The surface this antibody Fv covers is a mixed one: neighboring strands, the loops beside them and one face of a helix, with many acidic side chains among greasy and aromatic ones. It belongs to a DivIVA domain-containing protein from Bacillales. Structures and outcomes alike are computed, by comparing how a structure prediction model rates each interface; nothing here is measured.

Target: MFSRKKEARYAAGLNFDIENVEPFLHQVSRDFLDSGFNNKEIEGILSEIHLMKEDHEQKELGTFEVIFKGKPTNIRIIAEIHIEDDSKEVVLYFYSVKKLVKKIDKLMMQIGEELY

Starting binder, heavy chain then light chain: VH: EVQLQESGPSLVKPSQTLSLTCSVTGDPKRSGQLSWIRKFPGNKLEYMGYIRSSGSTNYHPSLKSRISITRDTSKNQYYLQLNSVTTEDTATYYCARITSSYWGQGTSVTVSS VL: DIVLTQSPATLSVTPGDSVSLSCRASQSIGQMLHWYQQKSHESPRLLIKYASRQRSGIPSRFSGSGSGTDFTLSINSVETEDFGMYFCQQHMPDEVTFGGGTKLEIK

Residues are numbered sequentially along each chain, not by an antibody scheme. At the start, heavy-chain Gln33, Arg52 and Ile98 meet target His56, while heavy-chain Ser54 hydrogen-bonds to target Glu54. The light chain covers the strands and reaches the helix at target Asp105. Each candidate below changes the running best, which at first is this starting binder.

What happens with asparagine in place of heavy-chain Ser31, asparagine in place of heavy-chain Gln33, lysine in place of light-chain His91 and leucine in place of light-chain Pro93? Ser31 has no steady contact and Gln33 packs against target His56. His91 hydrogen-bonds to target Glu80, and Pro93 lies on target Ile78 and Tyr93.
Result: The candidate is predicted to bind better and becomes the running best. Lys91 forms a salt bridge with target Glu80, Leu93 extends to target Tyr95, and Asn33 hydrogen-bonds to target Asp55. A positive charge facing an acid probably helps, though the four swaps cannot be separated.

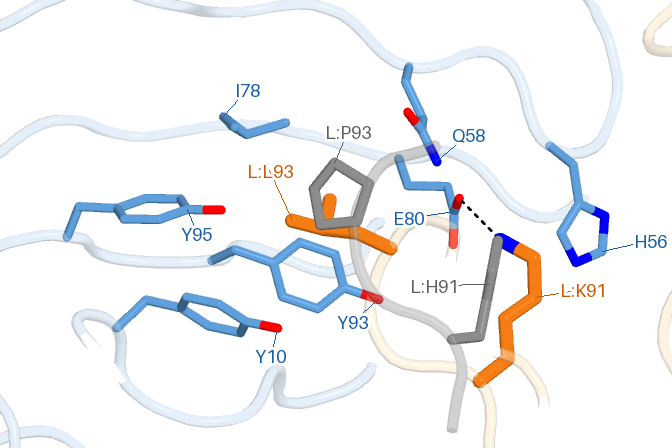
Leucine in place of light-chain Pro93 and lysine in place of light-chain His91, old side chains gray and new ones orange, with target Tyr10, His56, Gln58, Ile78, Glu80, Tyr93 and Tyr95 in blue. Each close-up shows one of several predicted models, with close polar atoms joined by dashes; a bond that most other predictions lack is treated as absent in the text.

Next, what follows from lysine in place of heavy-chain Asn33, leucine in place of light-chain Arg53 and threonine in place of light-chain Asp94? Asn33 hydrogen-bonds to target Asp55, Arg53 pairs with target Glu89 and also touches target Asn15 and Tyr116, and Asp94 hydrogen-bonds to target Gln58.
Result: Predicted affinity is far lower, so the running best stays. The model finds no trustworthy arrangement for this variant, and its new contacts cannot be read. One likely contributor is leucine at 53, which cannot replace arginine's charge beside Glu89.

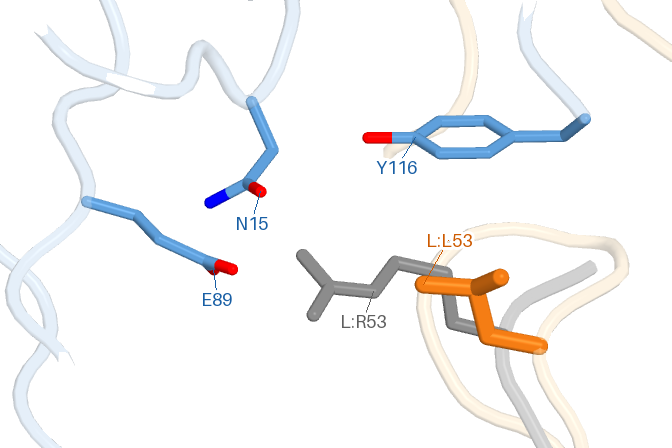
Leucine in place of light-chain Arg53, laid onto the earlier design's pose, with target Asn15, Glu89 and Tyr116.

Can the light chain take leucine in place of Ser28, asparagine in place of Met32 and valine in place of Ser52? Ser28 hydrogen-bonds to target Asp105, Met32 packs on target Gly13 and Val91, and Ser52 only grazes target Tyr116.
Result: Predicted binding is essentially unchanged, and the running best is kept. Leu28 now lies against target Tyr10, Asn32 hydrogen-bonds to the backbone of target Gly13, and Val52 has no steady contact. Perhaps the greasy contact gained at 28 offsets the one lost at 32.

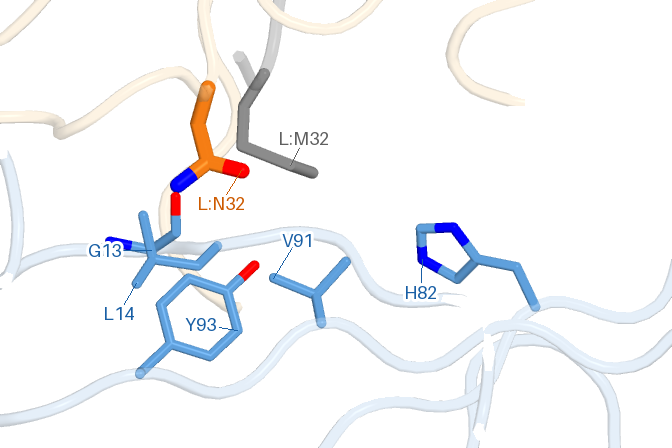
Asparagine in place of light-chain Met32, with target Gly13, Leu14, His82, Val91 and Tyr93.

How do methionine in place of heavy-chain Arg52 and serine in place of light-chain Arg55 fare? Arg52 makes slight contact with target His56 and Gln58, and Arg55 holds a salt bridge with target Glu84.
Result: The calculation sees almost no difference, so neither swap is carried forward. Met52 packs on target His56, whereas Ser55 touches nothing steadily. The salt bridge to Glu84 may therefore contribute little, unless the methionine is compensating for its loss.

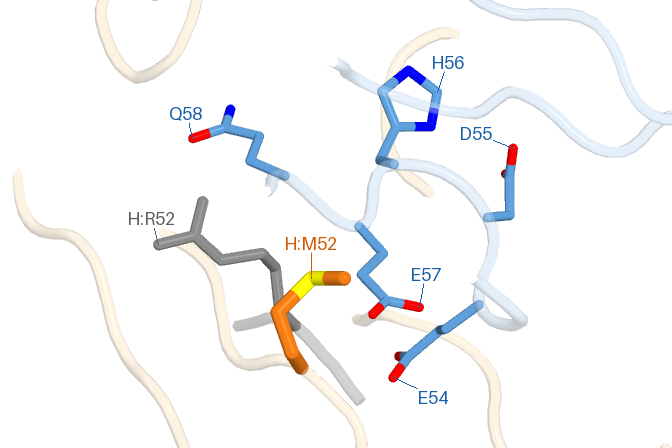
Methionine in place of heavy-chain Arg52, with target Glu54, Asp55, His56, Glu57 and Gln58.

What if alanine takes the place of heavy-chain Ile98 and histidine the place of light-chain Ile29? Ile98 packs on target His56; Ile29 lightly touches target Gly13.
Result: This candidate is strongly disfavored by the calculation, and the running best stands. Ala98 still reaches target His56, and His29 brushes target Ala11, Ala12 and Gly13. Alanine offers less surface to His56 and histidine is more polar than isoleucine; either could contribute.

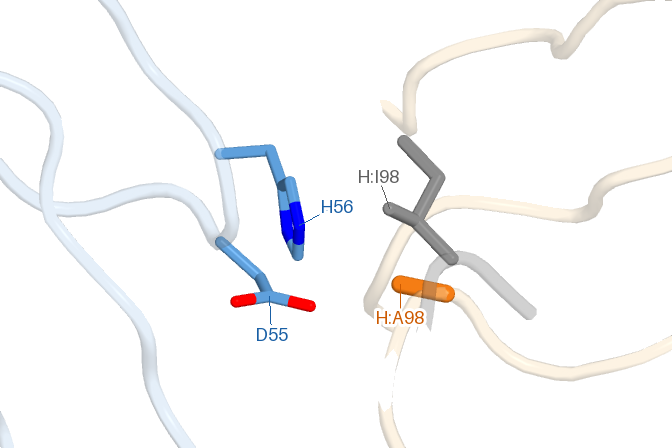
Alanine in place of heavy-chain Ile98, with target Asp55 and His56.

Consider leucine in place of light-chain Ile29 together with tyrosine in place of light-chain Arg55. Is this pair better or worse? As before, Ile29 lightly touches target Gly13 and Arg55 pairs with target Glu84.
Result: Predicted binding is improved, and both swaps join the running best. Leu29 shares a backbone-to-backbone hydrogen bond with target Gly13, while Tyr55 only skims target Glu84. The contacts do not clearly explain the gain, but leucine does keep position 29 greasy.

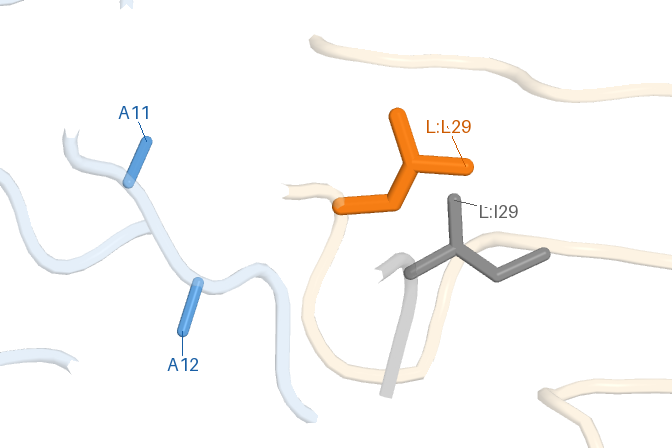
Leucine in place of light-chain Ile29, with target Ala11 and Ala12.

What is the effect of arginine in place of heavy-chain Tyr50, histidine in place of light-chain Tyr50, threonine in place of light-chain Arg53 and glutamate in place of light-chain Lys91? Heavy-chain Tyr50 grazes target Gln58. Light-chain Tyr50 packs on target Asn15 and His82 and hydrogen-bonds to His82. Arg53 holds target Asn15 and Glu89, and Lys91 pairs with target Glu80.
Result: Predicted affinity drops sharply, and the running best is unchanged. Light-chain His50 keeps only target Asn15, Thr53 has no steady contact, and Glu91 loses the salt bridge. Glutamate near target Glu80 puts like charges together, a probable part of the penalty.

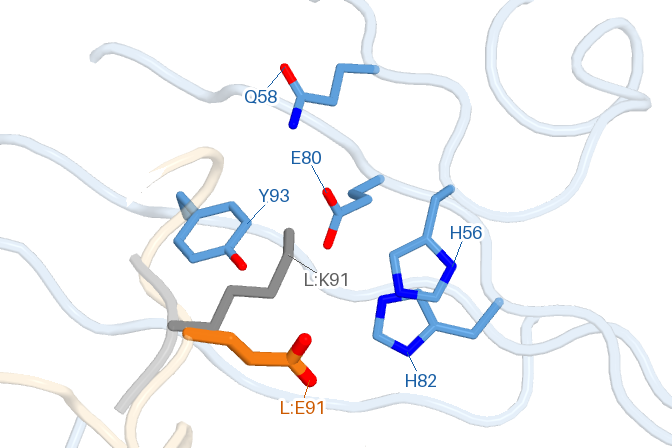
Glutamate in place of light-chain Lys91, with target His56, Gln58, Glu80, His82 and Tyr93.

Now try glycine in place of heavy-chain Asn33, lysine in place of light-chain Tyr50 and serine in place of light-chain Leu93. Asn33 hydrogen-bonds to target Asp55, Tyr50 contacts target Asn15 and His82, and Leu93 packs on target Gln58, Ile78 and Tyr93. Does the interface hold?
Result: The candidate is predicted to bind far worse and is dropped. No reliable arrangement emerges, so the new contacts are unknown. Serine is smaller and more polar than leucine, which plausibly suits the greasy patch at Ile78 and Tyr93 poorly.

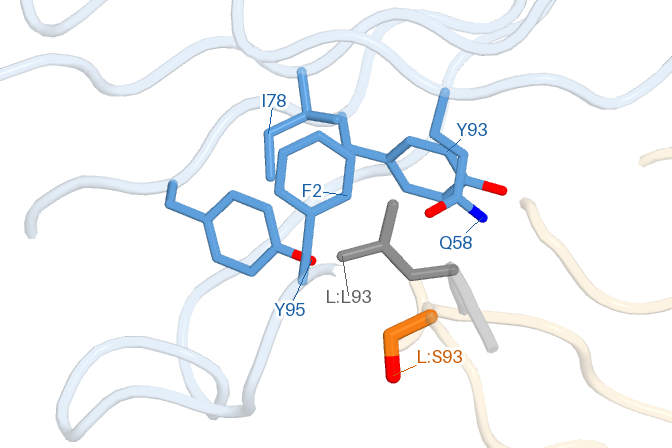
Serine in place of light-chain Leu93, laid onto the earlier design's pose, with target Phe2, Gln58, Ile78, Tyr93 and Tyr95.

What do leucine in place of heavy-chain Ile98, phenylalanine in place of light-chain Ser28 and asparagine in place of light-chain Glu95 do? Ile98 packs on target His56, Ser28 hydrogen-bonds to the backbone of target Ala11, and Glu95 has no steady contact.
Result: All three swaps enter the running best, because predicted affinity is higher. Phe28 packs on target Tyr10, Ala12, Val101, Lys102 and Asp105; Leu98 keeps target His56, and Asn95 still touches nothing. The large aromatic ring at 28, covering both strand and helix, is the likeliest source of the gain.

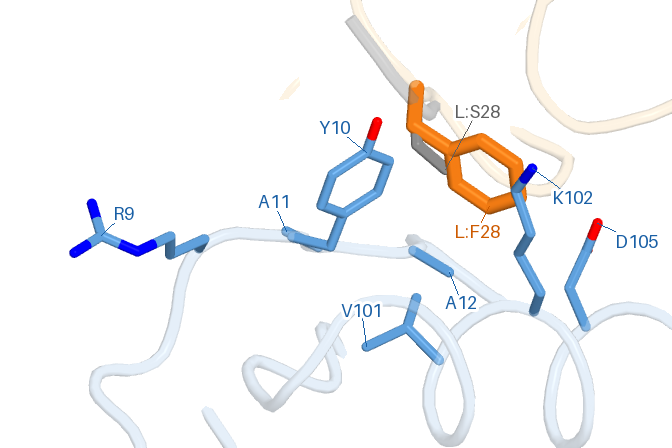
Phenylalanine in place of light-chain Ser28, with target Arg9, Tyr10, Ala11, Ala12, Val101, Lys102 and Asp105.

Suppose the light chain receives asparagine in place of Leu29, tyrosine in place of Gly30, leucine in place of Tyr50 and arginine in place of Tyr55. Leu29 holds the backbone of target Gly13, and Gly30 lightly touches nearby strand residues and target Asp105. Tyr50 contacts target Asn15, His82 and Val91, and Tyr55 hydrogen-bonds to target Glu84. What is the outcome?
Result: The calculation disfavors it heavily; the running best remains. Tyr30 gains target Ala11 and Asp105, and Arg55 gains a salt bridge with Glu84, but Asn29 holds nothing and Leu50 only grazes target Gly13. Leucine cannot hydrogen-bond to His82 as tyrosine does, a likely part of the loss.

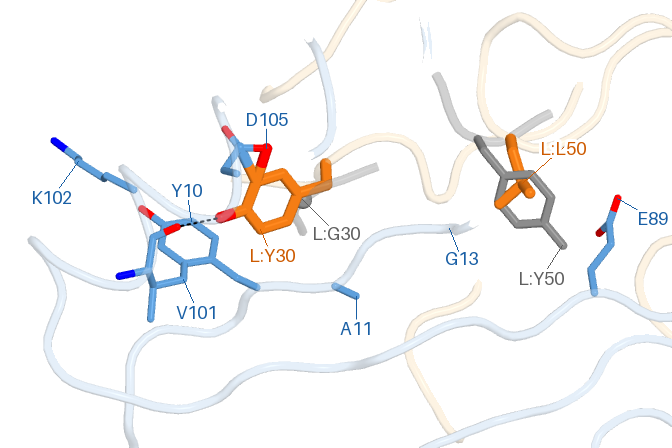
Tyrosine in place of light-chain Gly30 and leucine in place of light-chain Tyr50, with target Tyr10, Ala11, Gly13, Glu89, Val101, Lys102 and Asp105.

Would lysine in place of heavy-chain Asn31, tyrosine in place of heavy-chain Asn33 and tyrosine in place of light-chain Leu29 help or hurt? Asn31 grazes target Asp55, Asn33 hydrogen-bonds to target Asp55 and His56, and Leu29 bonds to the backbone of target Gly13.
Result: Predicted binding is much reduced, leaving the running best in place. Tyr29 packs on target Tyr10, Ala11, Ala12 and Lys102, yet Lys31 still barely meets Asp55, and Tyr33 packs on His56 without the hydrogen bonds. Bulk at these positions may displace neighbors, since heavy-chain Leu98 loses target His56.

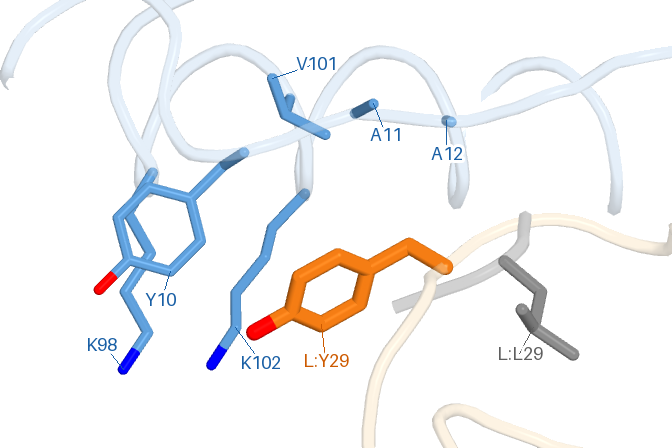
Tyrosine in place of light-chain Leu29, with target Tyr10, Ala11, Ala12, Lys98, Val101 and Lys102.

What about arginine in place of heavy-chain Asn33, lysine in place of light-chain Tyr50 and arginine in place of light-chain Tyr55? Asn33 bonds to target Asp55 and His56, Tyr50 to target His82, and Tyr55 to target Glu84.
Result: It is predicted to bind far worse, and the running best is retained. The modelled complex is too uncertain to show new contacts. Lysine lacks the aromatic ring that tyrosine lays on Val91, which may matter, but the cause cannot be assigned.

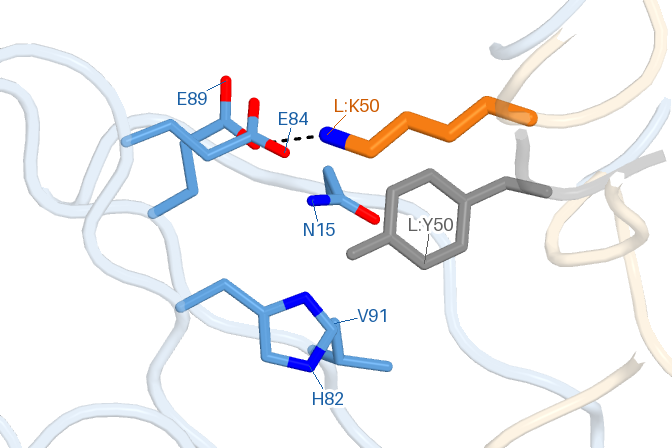
Lysine in place of light-chain Tyr50, with target Asn15, His82, Glu84, Glu89 and Val91.

Could the light chain accept histidine in place of Tyr50, tyrosine in place of Met92 and histidine in place of Leu93? Tyr50 contacts target Asn15, His82 and Val91; Met92 packs on target Ala11 and Tyr93; Leu93 packs on target Gln58, Ile78 and Tyr93.
Result: A large fall in predicted affinity rules it out, and the running best stays. Tyr92 and His93 actually gain hydrogen bonds, to the backbone of target Ala11 and to target Tyr95. His50, however, keeps only Asn15, so the lost contact with His82 and Val91 may outweigh them.

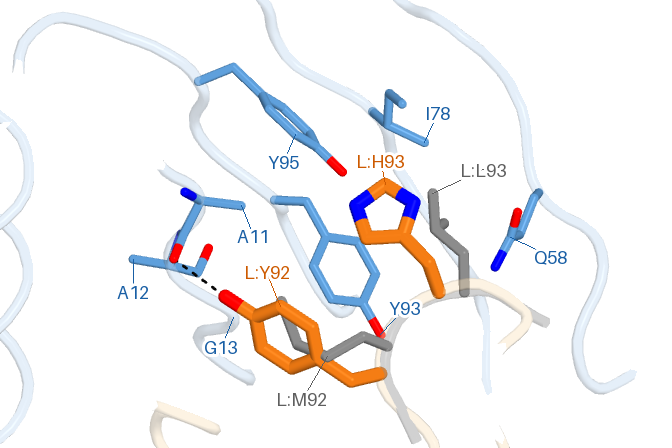
Histidine in place of light-chain Leu93 and tyrosine in place of light-chain Met92, with target Ala11, Ala12, Gly13, Gln58, Ile78, Tyr93 and Tyr95.

Does histidine in place of heavy-chain Lys29, with phenylalanine in place of heavy-chain Leu98, change much? Lys29 forms a salt bridge with target Asp86, and Leu98 packs on target His56.
Result: Predicted binding is about level, and the running best keeps its lysine and leucine. His29 has no steady contact, while Phe98 still packs on His56. Another greasy side chain seems to serve at 98, and the charge pair at Asp86 may count for little.

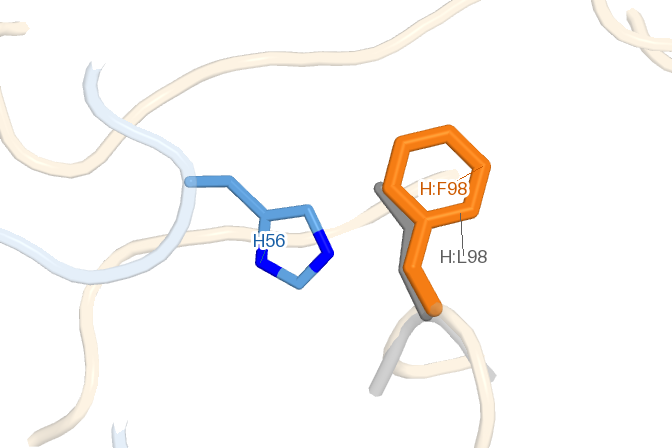
Phenylalanine in place of heavy-chain Leu98, with target His56.

What comes of leucine in place of heavy-chain Arg52, tyrosine in place of heavy-chain Ser53, valine in place of light-chain Phe28 and leucine in place of light-chain Tyr50? Arg52 packs on target Glu54 and bonds to the backbone of His56, and Ser53 hydrogen-bonds to Glu54. Phe28 spans target strand and helix, and Tyr50 holds target Asn15, His82 and Val91.
Result: Predicted affinity is lower, so the running best survives. Leu52 packs on target Glu54 and His56, and Tyr53 keeps a backbone hydrogen bond to Glu54. Val28 reaches only target Ala12 and Leu50 only Asn15, so smaller side chains at 28 and 50 probably cover too little.

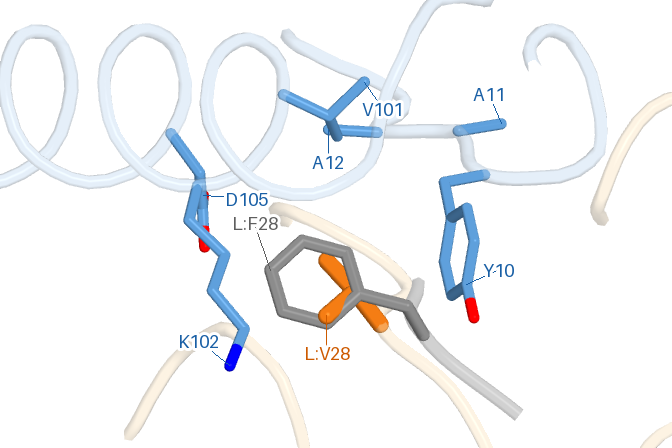
Valine in place of light-chain Phe28, with target Tyr10, Ala11, Ala12, Val101, Lys102 and Asp105.

And serine in place of Phe28, valine in place of Leu29, asparagine in place of Gly30 and tyrosine in place of Lys91, all in the light chain? Phe28 packs across target strand and helix, Leu29 bonds to the backbone of target Gly13, Gly30 touches lightly, and Lys91 pairs with target Glu80.
Result: The calculation strongly disfavors this set, and the running best holds. Ser28 and Val29 have no steady contact, Asn30 packs on target Ala12, and Tyr91 keeps only a hydrogen bond to Glu80. Losing the aromatic ring and the positive charge together plausibly costs most.

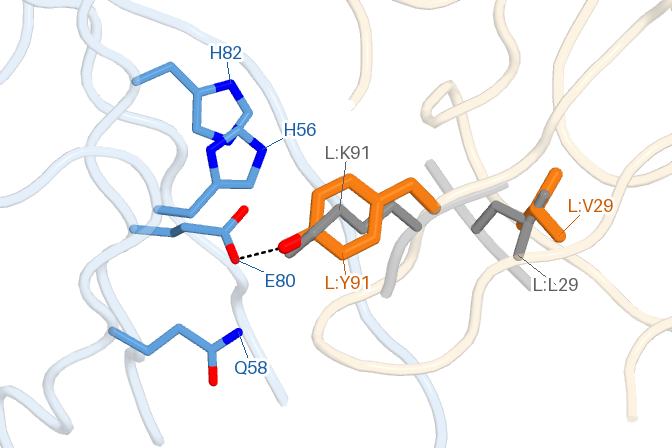
Tyrosine in place of light-chain Lys91 and valine in place of light-chain Leu29, with target His56, Gln58, Glu80 and His82.

Finally, what do leucine in place of heavy-chain Lys29 and asparagine in place of heavy-chain Tyr102 do? Lys29 pairs with target Asp86, and Tyr102 packs on target Glu84.
Result: Predicted affinity barely moves, and neither swap is adopted. Both new residues lack steady contacts, though heavy-chain Arg97 gains a salt bridge with target Asp55. That new charge pair may offset what is lost.

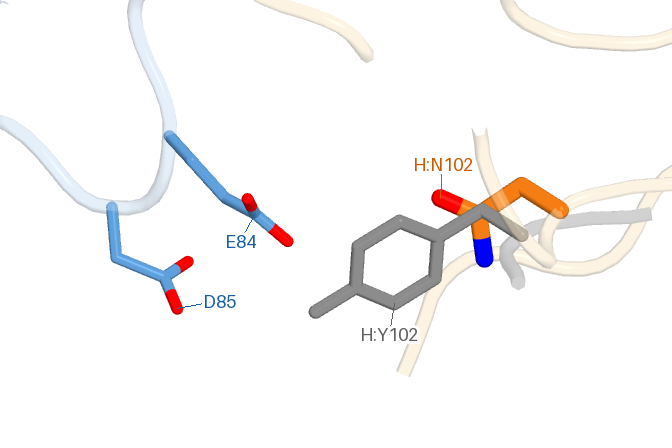
Asparagine in place of heavy-chain Tyr102, with target Glu84 and Asp85.

The overall best is therefore the running best set by the candidate with light-chain Phe28, and its predicted affinity is far higher than the starting binder's.

Final binder, heavy chain then light chain: VH: EVQLQESGPSLVKPSQTLSLTCSVTGDPKRNGNLSWIRKFPGNKLEYMGYIRSSGSTNYHPSLKSRISITRDTSKNQYYLQLNSVTTEDTATYYCARLTSSYWGQGTSVTVSS VL: DIVLTQSPATLSVTPGDSVSLSCRASQFLGQMLHWYQQKSHESPRLLIKYASRQYSGIPSRFSGSGSGTDFTLSINSVETEDFGMYFCQQKMLDNVTFGGGTKLEIK

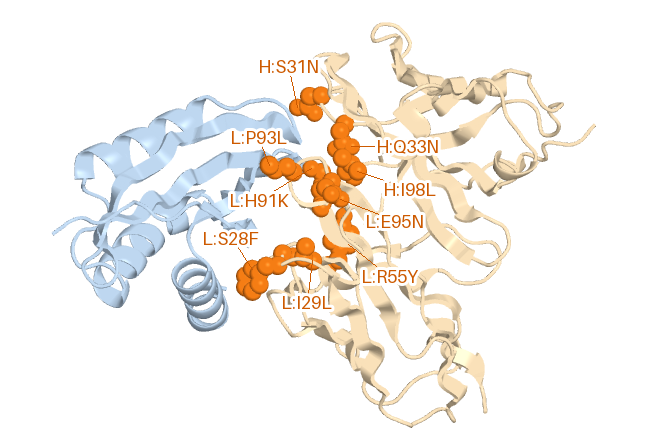
The whole final complex, target pale blue and binder pale orange, with side chains that differ from the start as orange spheres.

What does this target want from a binder? Every candidate combines swaps, so these are leanings of the predictions, not isolated effects. In the light chain, they favor a large aromatic at 28 against target Tyr10 and the helix; leucine there is neutral, and valine or serine appears only in losing sets. Position 29 favors leucine, with polar, bulkier aromatic or valine replacements all in losing sets. Tyrosine at 50 looks central, since lysine, histidine and leucine each appear only in candidates that do worse. Arginine at 53 suits target Glu89, lysine at 91 suits Glu80, and leucine at 93 suits the greasy patch around Ile78 and Tyr93. Position 55 is less settled: serine is tolerated, and tyrosine is part of an improvement.

In the heavy chain, the predictions favor asparagine at 33, near target Asp55 and His56, and a greasy side chain larger than alanine at 98. Lysine at 29 and tyrosine at 102 look replaceable. Things to avoid are a negative charge facing Glu80, small or polar side chains on the greasy patches, and the assumption that more contacts must mean tighter predicted binding.